Engineer: How does a binder hold a surface of loops and short stretches of strand, where acidic side chains mix with small hydrophobic ones? That is the problem this cupin domain-containing protein sets for a nanobody.

The target is: MGYRIVDPDDVEVPEGRPCEYRSLTDAGDLDNMAVNLFRADPGEQVPLAYHYHETQEEAFFVLSGTLSVETPERTYEVPEGHLFTVDPESPQRAHNPEDADERVELLAVGAPPAPDDAVAYDPEDD

The starting nanobody is: QVQLQESGGGLVQAGGSLRLSCAASGRTDPLQIMGWFRQAPGKEREFVTAIILVGGNTNYADSVKGRFTISRDNAKNTAYLQMNSLKPEDTAVYYCAGSKNIGTYSESAFAYWGQGTQVTVSS

Computed backbone of the complex, before any changes:
């Protein structure tokens, strides 16, 4: 039995990612889901690469700005205050376009927690 | 089953350049990331850069952006790290690392490691 408040400003931002990333999963001691905060400036992307998860489903709730999500069939534009969901085995690349006027901020949730199930996808192979 | 072998380390004066290579051998076809970590004396090992072998996306630690460039030759299963404008702060053991999964750059996600190669930048 336990409760925690996490202030994202106290969470370390690791170097080497395509945009500002904070793991609220680790800070909140979560075992059964991943919860992450992303802030992407124009031209930045959320994932390390265009990819899919083998088992994890994901949800992106847009806190501010507009999130662009490339998929093999089309690009989705997800406005502030909206949820975008991704089934397992569904390739996508969430990003903020280079010509955007503002940064995008989003909360990403994934379940089950599956740090090893992401697979790189080459869109040129379509 | 993946073996990683670094080469190219050594001693260089500040402002100089070095090129590191990392050759992957063994069962390499599921390998998705190759990258570099470094560990300076008395410090924790830190992320330097990585390349996603499919698509070629690259990522850099802020401390090396604009000075270091990672590339790969998929036909040779080899990643390269071009290090320019070297500073004494770049002195470290550089480790090539590899992963089958692209979920994170945390050290724990990298399953394959080279033995390390020393880079020393003198002032």
């Amino acid at each position: 039995m336990g409760y925690r408040i996490v202030d994202p400003d106290d969470v370390e931002v690791p170097e080497g990612r395509p945009c500002e990333y904070r793991s609220l999963t680790d800070a909140g001691d979560l075992d059964n889901m991943a919860v992450n905060l992303f802030r992407a400036d124009p031209g930045e992307q959320v994932p390390l690469a265009y990819h899919y998860h083998e088992t994890q489903e994901e949800a992106f709730f847009v806190l501010s700005g507009t999130l662009s999500v490339e998929t093999p069939e089309r690009t989705y534009e997800v406005p502030e205050g909206h949820l975008f969901t991704v089934d397992p085995e569904s390739p996508q690349r969430a990003h903020n376009p280079e010509d955007a006027d503002e940064r995008v901020e989003l909360l990403a949730v994934g379940a089950p927690p599956a740090p090893d199930d992401a697979v790189a996808y080459d869109p040129e192979d379509d | 089953q993946v073996q990683l072998q670094e080469s190219g380390g050594g001693l260089v004066q500040a402002g100089g350049s070095l090129r590191l290579s990392c050759a992957a051998s063994g069962r390499t076809d599921p390998l998705q990331i190759m990258g570099w970590f470094r560990q300076a004396p008395g410090k924790e090992r830190e992320f330097v850069t990585a390349i996603i072998l499919v698509g070629g996306n690259t990522n850099y630690a802020d401390s090396v952006k604009g000075r270091f460039t990672i590339s790969r030759d998929n036909a040779k299963n080899t990643a390269y790290l071009q290090m320019n404008s070297l500073k004494p702060e770049d002195t470290a053991v550089y480790y090539c690392a590899g992963s089958k999964n692209i979920g994170t750059y945390s050290e724990s996600a990298f399953a394959y490691w080279g033995q390390g190669t020393q880079v020393t930048v003198s002032s």

Analyst: Every structure and binding effect here is a computed prediction, with no measurement behind it. Numbering runs sequentially along each chain and follows no antibody scheme. Swaps are always in the binder, and each round is compared with the parent sequence, the best design so far.

Engineer: G103 in CDR3 only grazes target R17 and A118. What happens to binding if we go with G103E?

Analyst: Predicted binding improves greatly, and G103E enters the parent sequence. The E103 backbone hydrogen-bonds to target R17, and binder V54, K100 and T104 gain contacts while F47, I52 and N59 lose theirs. Replacing flexible glycine may steady the loop.

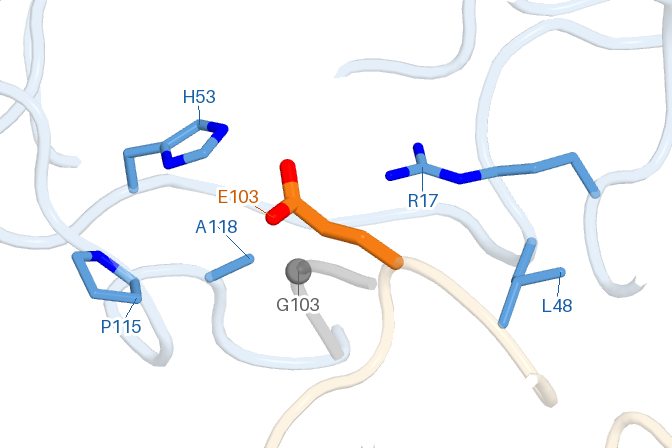
G103E, with the old residue in gray, the new in orange, and target R17, H53, P115 and A118 in blue. Here and below, any dashes link polar atoms that lie close in one sampled model; a bond that most other predictions lack is treated as absent in the text.

Engineer: N57 in CDR2 brushes target L48 and A49. How does N57D look for binding?

Analyst: Unremarkable, with modelled binding about unchanged, so the parent sequence stays. D57 hydrogen-bonds to target Q45 and rests against A49, but CDR3 loses its hydrogen bonds to target G16, possibly cancelling the gain.

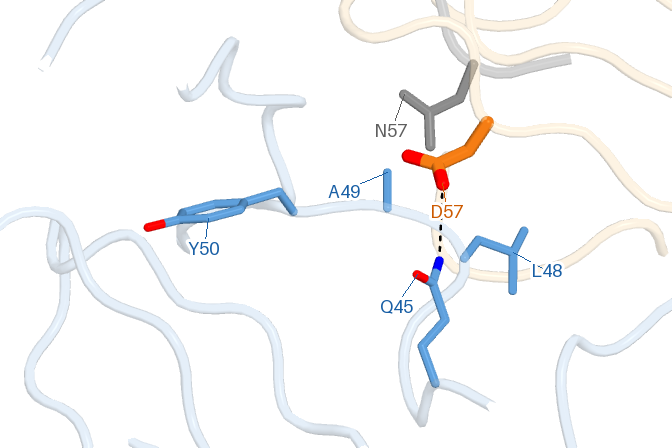
N57D beside target Q45, L48 and A49.

Engineer: I33 in CDR1 has no lasting target contact. Would I33V strengthen the binder's grip?

Analyst: No, predicted binding stays roughly where it was, and the swap is dropped. V33 also stays off the target. CDR2 gains contacts while CDR3 loses its bonds to target G16, perhaps another even trade.

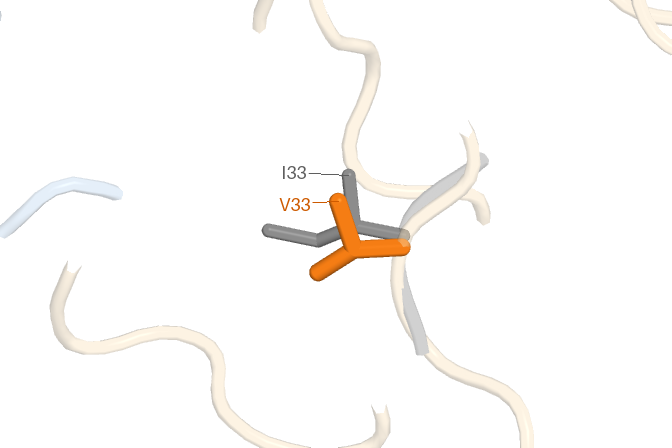
I33V, with no target residue near enough to draw.

Engineer: N57 lightly touches target L48 and A49, its CDR2 neighbor T58 has no stable contact, and S106 in CDR3 skims target E15 and G16. Do N57D, T58S and S106R together reduce affinity?

Analyst: No, they raise predicted affinity, and all three join the parent sequence. D57 hydrogen-bonds to target Q45, R106 forms a salt bridge with target D26, and S58 has no partner. Binder I52 and N59 gain packing, though CDR3 loses some contacts. The new polar pairs may help, but no single swap can take the credit.

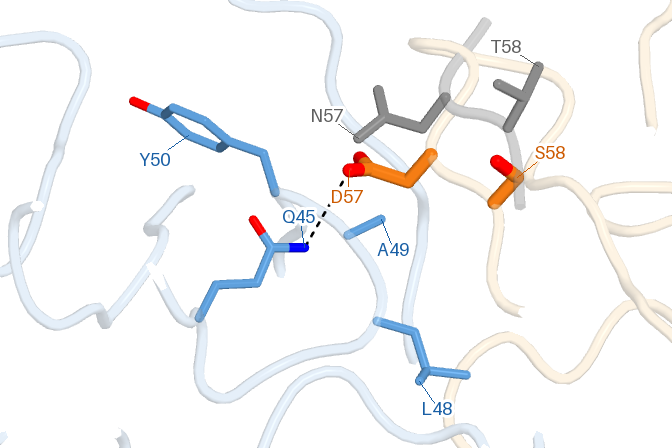
N57D and T58S near target Q45, L48 and A49.

Engineer: P30 in CDR1 makes no consistent contact. Would you expect P30V to help engage the target?

Analyst: No, modelled engagement seems unaffected, so proline stays. V30 finds no partner either. The bond from binder D57 to target Q45 disappears, suggesting it is dispensable here.

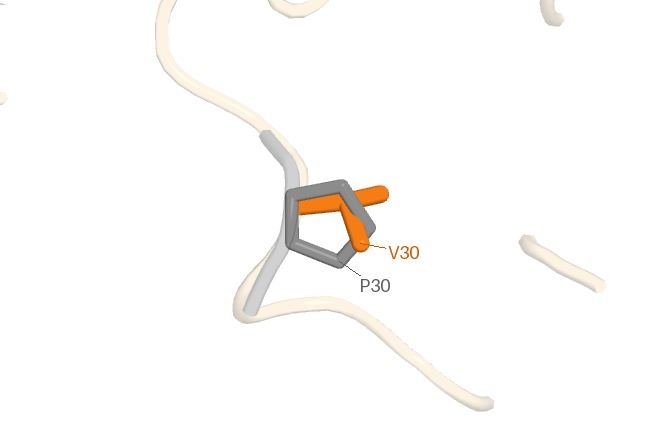
P30V, with no target residue within drawing range.

Engineer: D57 in CDR2 hydrogen-bonds to target Q45. What happens to binding with D57S?

Analyst: Predicted binding gets much weaker, so aspartate stays. The shorter serine lies against target A49 without bonding to Q45, and binder D62 loses its packing against target E15. Since the Q45 bond vanishes harmlessly with P30V, its loss alone doesn't explain this drop.

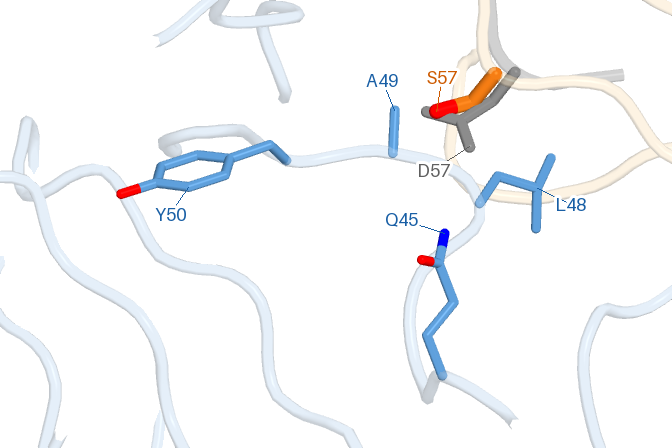
D57S beside target Q45, L48 and A49.

Engineer: V54 in CDR2 lies against target A120, Y121 and D122. In CDR3, N101 bonds to the target's P115 backbone, and I102 covers target A118, V119 and A120. How do V54T, N101K and I102L look?

Analyst: Poor; computed binding deteriorates, and none is kept. T54 retains its neighbors, K101 forms a salt bridge with target D116, and L102 trades target V119 for H51. Binder D57 and N59 lose contacts, which may outweigh the new bridge, though the swaps can't be separated.

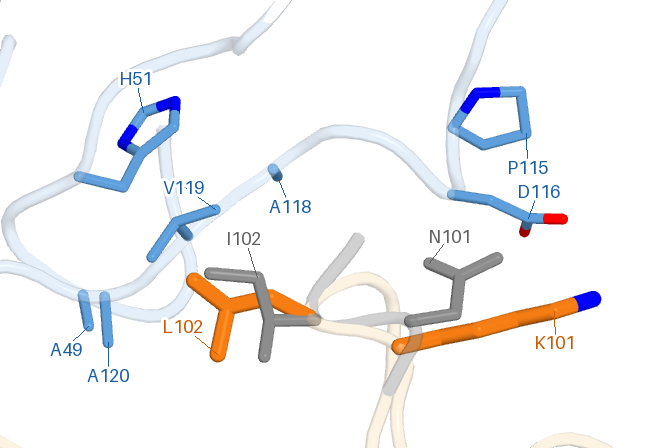
I102L and N101K near target H51, D116 and V119.

Engineer: I52 in CDR2 rests on target A49, and K100 in CDR3 grazes target D116 and A118. E103 bonds to target R17 and touches A118, close to the like charge of target E58. Would I52N, K100R and E103Q strengthen the grip?

Analyst: No, the predicted grip weakens sharply, and the parent sequence stands. No reliable binding arrangement emerges, so the new contacts are unknown. Losing hydrophobic packing at I52 is one possible cause.

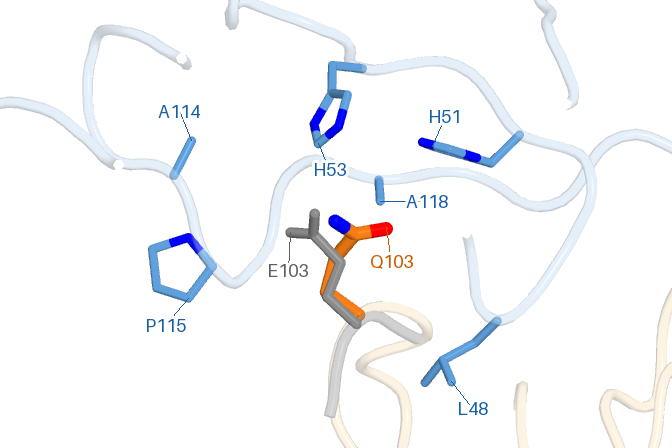
E103Q among target H51, H53, P115 and A118.

Engineer: Within CDR3, I102 covers target A118 through A120, E103 bonds to target R17, and R106 pairs with target D26. Do I102L, E103Q and R106L reduce affinity?

Analyst: Yes, they reduce predicted affinity and are set aside. L102 keeps the same partners, and Q103 keeps the R17 bond while adding one to the target's P115 backbone. L106 loses the salt bridge. Altered charge or side-chain shape could be responsible, but this round can't say which.

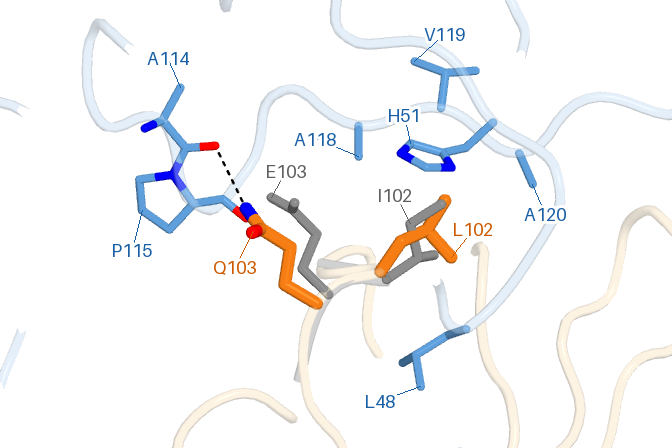
E103Q and I102L near target P115, A118, V119 and A120.

Engineer: Q32 in CDR1 hydrogen-bonds to the target backbone at A118 and A120. Would you expect Q32F to help engagement?

Analyst: No, it is expected to hinder engagement severely, so glutamine stays. The binder can't be placed with confidence. Phenylalanine has no amide to pair with that strand's backbone, which probably removes an anchor.

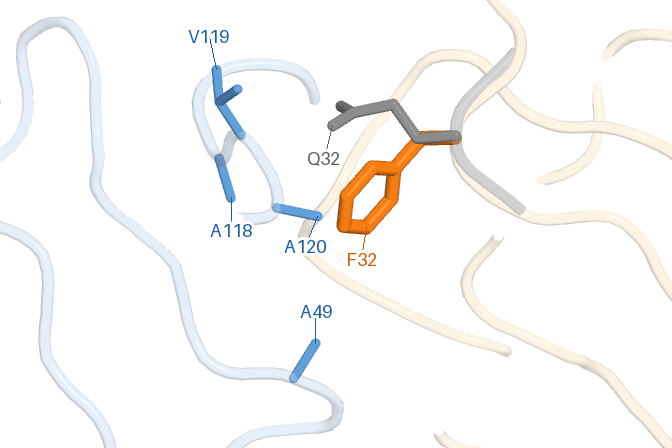
Q32F laid onto the earlier design's pose, beside target A118, V119 and A120.

Engineer: I33 in CDR1 still has no lasting contact. What happens if we go with I33V in the present parent sequence?

Analyst: Predicted binding improves, and V33 is carried forward. It still sits off the target, but binder I102 gains packing against target H51, while binder Y105 loses it against target G16. The effect is presumably indirect and depends on the surrounding sequence, since the same swap is neutral before the changes at 57, 58 and 106.

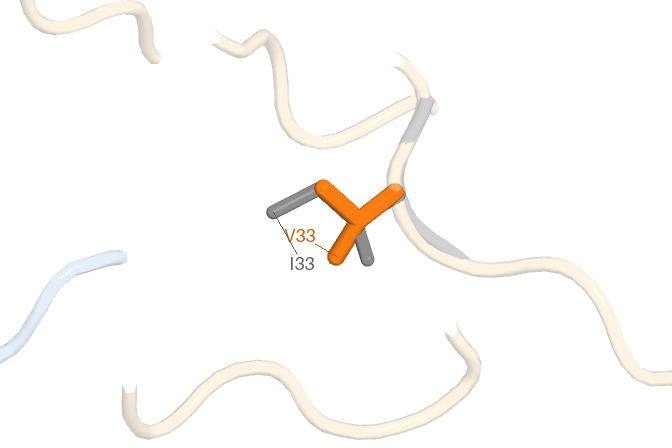
I33V, with no target residue close enough to show.

Engineer: V54 in CDR2 sits against target A120, Y121 and D122. How does V54F look for binding?

Analyst: Very poor; modelled binding deteriorates greatly, and valine stays. F54 touches the same residues, while binder D57 loses its bond to target Q45. The rigid ring may be too bulky to seat well, though the contacts alone don't explain so large a loss.

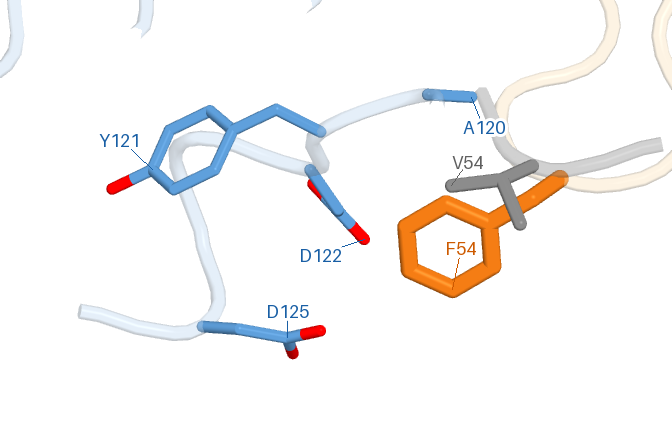
V54F beside target A120, Y121 and D122.

Engineer: V54 has that same patch. In CDR3, E103 now bonds to target H53 as well as R17, and T104 brushes target R17 and L48. Would V54G, E103G and T104G strengthen the grip?

Analyst: No, the computed grip is far weaker, and none is kept. There is no trustworthy pose to inspect. The glycines probably strip away packing and loosen both loops.

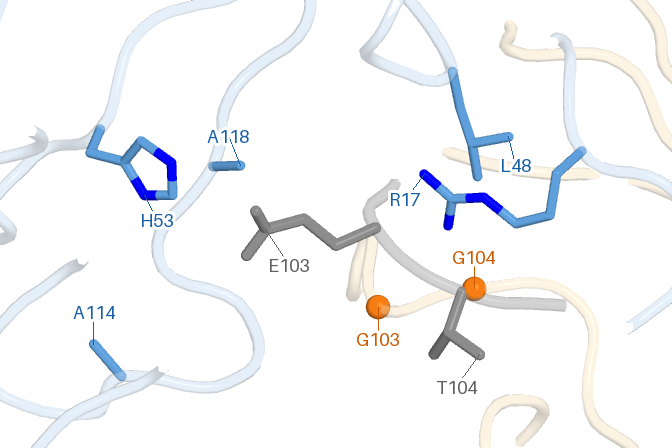
E103G and T104G laid onto the earlier design's pose, near target R17, L48 and H53.

Engineer: I52 in CDR2 touches target A49. In CDR3, N101 skims target P115 and D116, and E103 bonds to target R17 and H53. Do I52T, N101H and E103V reduce affinity?

Analyst: Yes, predicted affinity falls steeply, so the parent sequence stands. The binder's placement is again uncertain. Valine can't reproduce glutamate's side-chain hydrogen bond, which may contribute, but the other swaps could matter too.

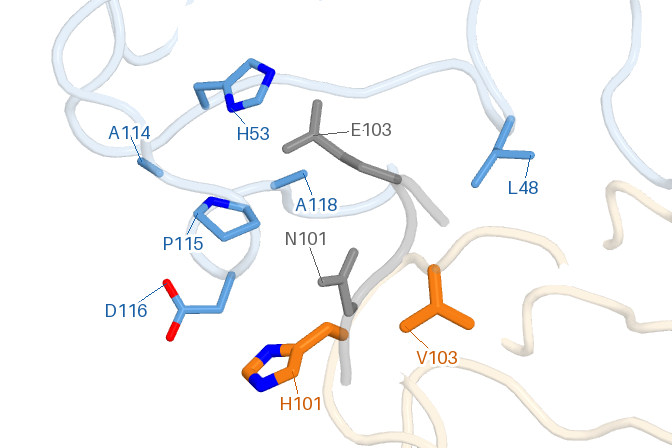
E103V and N101H near target H53, P115 and D116.

Engineer: R106 in CDR3 forms the salt bridge with target D26. Would you expect R106T to help engagement?

Analyst: No, predicted engagement seems unaffected, and arginine stays. T106 makes no stable contact, so the bridge apparently adds little, perhaps because water competes well for both charges.

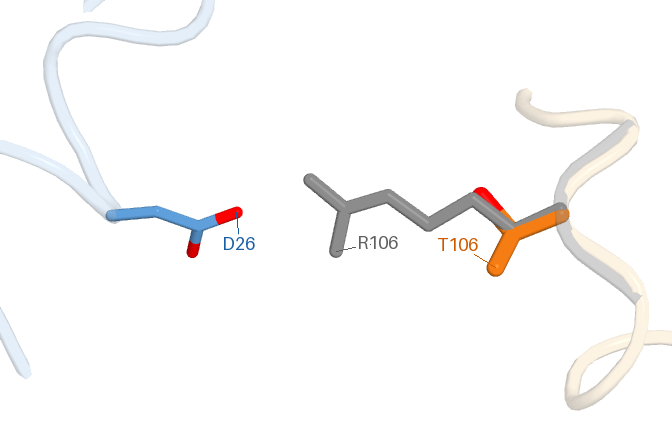
R106T with target D26.

Engineer: Q32 in CDR1 bonds to the target backbone at A118 and A120. In CDR3, T104 grazes target R17 and L48, and Y105 leans on L48. What happens with Q32E, T104S and Y105V?

Analyst: Modelled binding gets weaker, and all three are dropped. E32 loses the backbone bonds, S104 remains peripheral, and V105 touches target G16 and L48. Binder V54, D62 and K100 also lose contacts. Charged glutamate can't donate hydrogen bonds as glutamine does, a plausible cause that this round doesn't isolate.

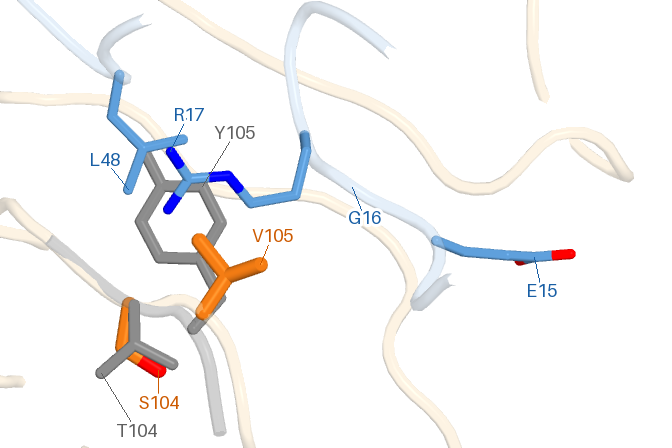
Y105V and T104S near target G16, R17 and L48.

Engineer: V54 in CDR2 contacts target A120, Y121 and D122. How does V54L look?

Analyst: Unremarkable, with predicted binding about the same, so valine stays. L54 keeps those partners. The patch seems to accept a somewhat larger aliphatic side chain more readily than an aromatic ring.

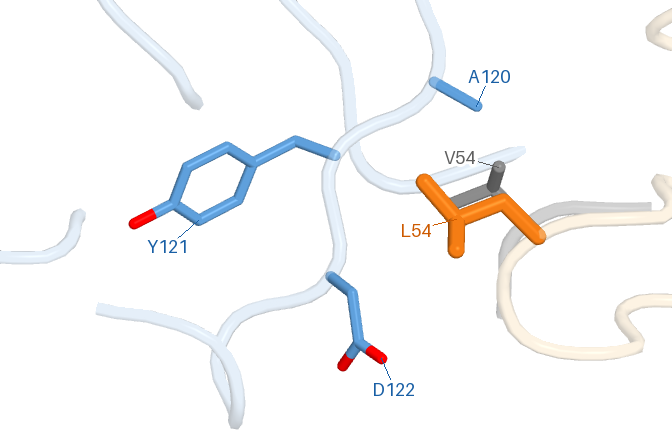
V54L beside target A120, Y121 and D122.

Engineer: D57 in CDR2 bonds to target Q45, while in CDR3 Y105 rests on target L48 and R106 pairs with target D26. Would D57N, Y105N and R106N strengthen the grip?

Analyst: No, they weaken the predicted grip and aren't kept. N57 retains the Q45 bond, N105 bonds to the target's G16 backbone but leaves L48, and N106 has no partner. Since asparagine at 57 and a missing bridge at 106 are each tolerated in other rounds, lost tyrosine packing is the leading suspect, though unproven.

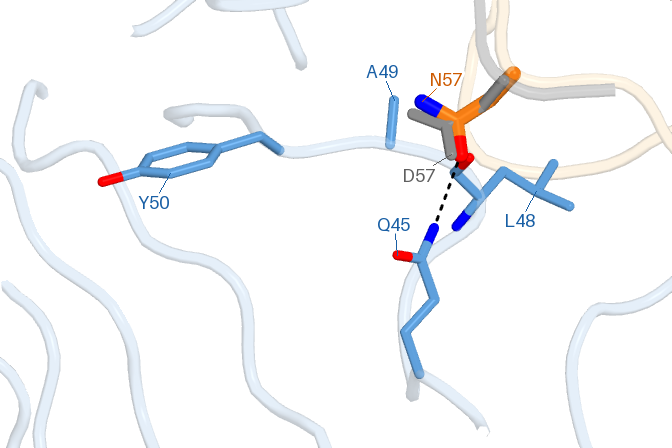
D57N beside target Q45, L48 and A49.

Engineer: Which design comes out best overall?

Analyst: The one carrying I33V, N57D, T58S, G103E and S106R. It is predicted to bind far better than the start, with a confidently modelled interface.

Its sequence is: QVQLQESGGGLVQAGGSLRLSCAASGRTDPLQVMGWFRQAPGKEREFVTAIILVGGDSNYADSVKGRFTISRDNAKNTAYLQMNSLKPEDTAVYYCAGSKNIETYRESAFAYWGQGTQVTVSS

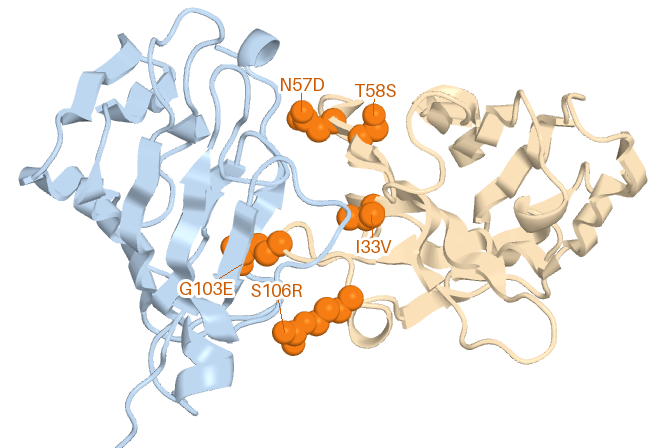
The final complex, with the target pale blue, the binder pale orange, and side chains that differ from the start as orange spheres.

Engineer: So what does this target want from a binder?

Analyst: The predictions favor holding the target's A118 to A120 strand, with the amide of binder Q32 bonding to its backbone and hydrophobic I102 lying across it. They favor glutamate at binder 103, bonding to target R17 and H53, and a modest aliphatic residue, valine or leucine, at 54. At binder 57, near target Q45, aspartate does far better than serine, and valine at 33 helps in some contexts. Binder I52 and Y105, against target A49 and L48, look worth keeping, although they, like I102, change only in combinations. The salt bridge from binder R106 appears optional. The predictions argue against phenylalanine at 32 or 54, against replacing several interface residues with glycine, and against trading established packing for a new polar contact.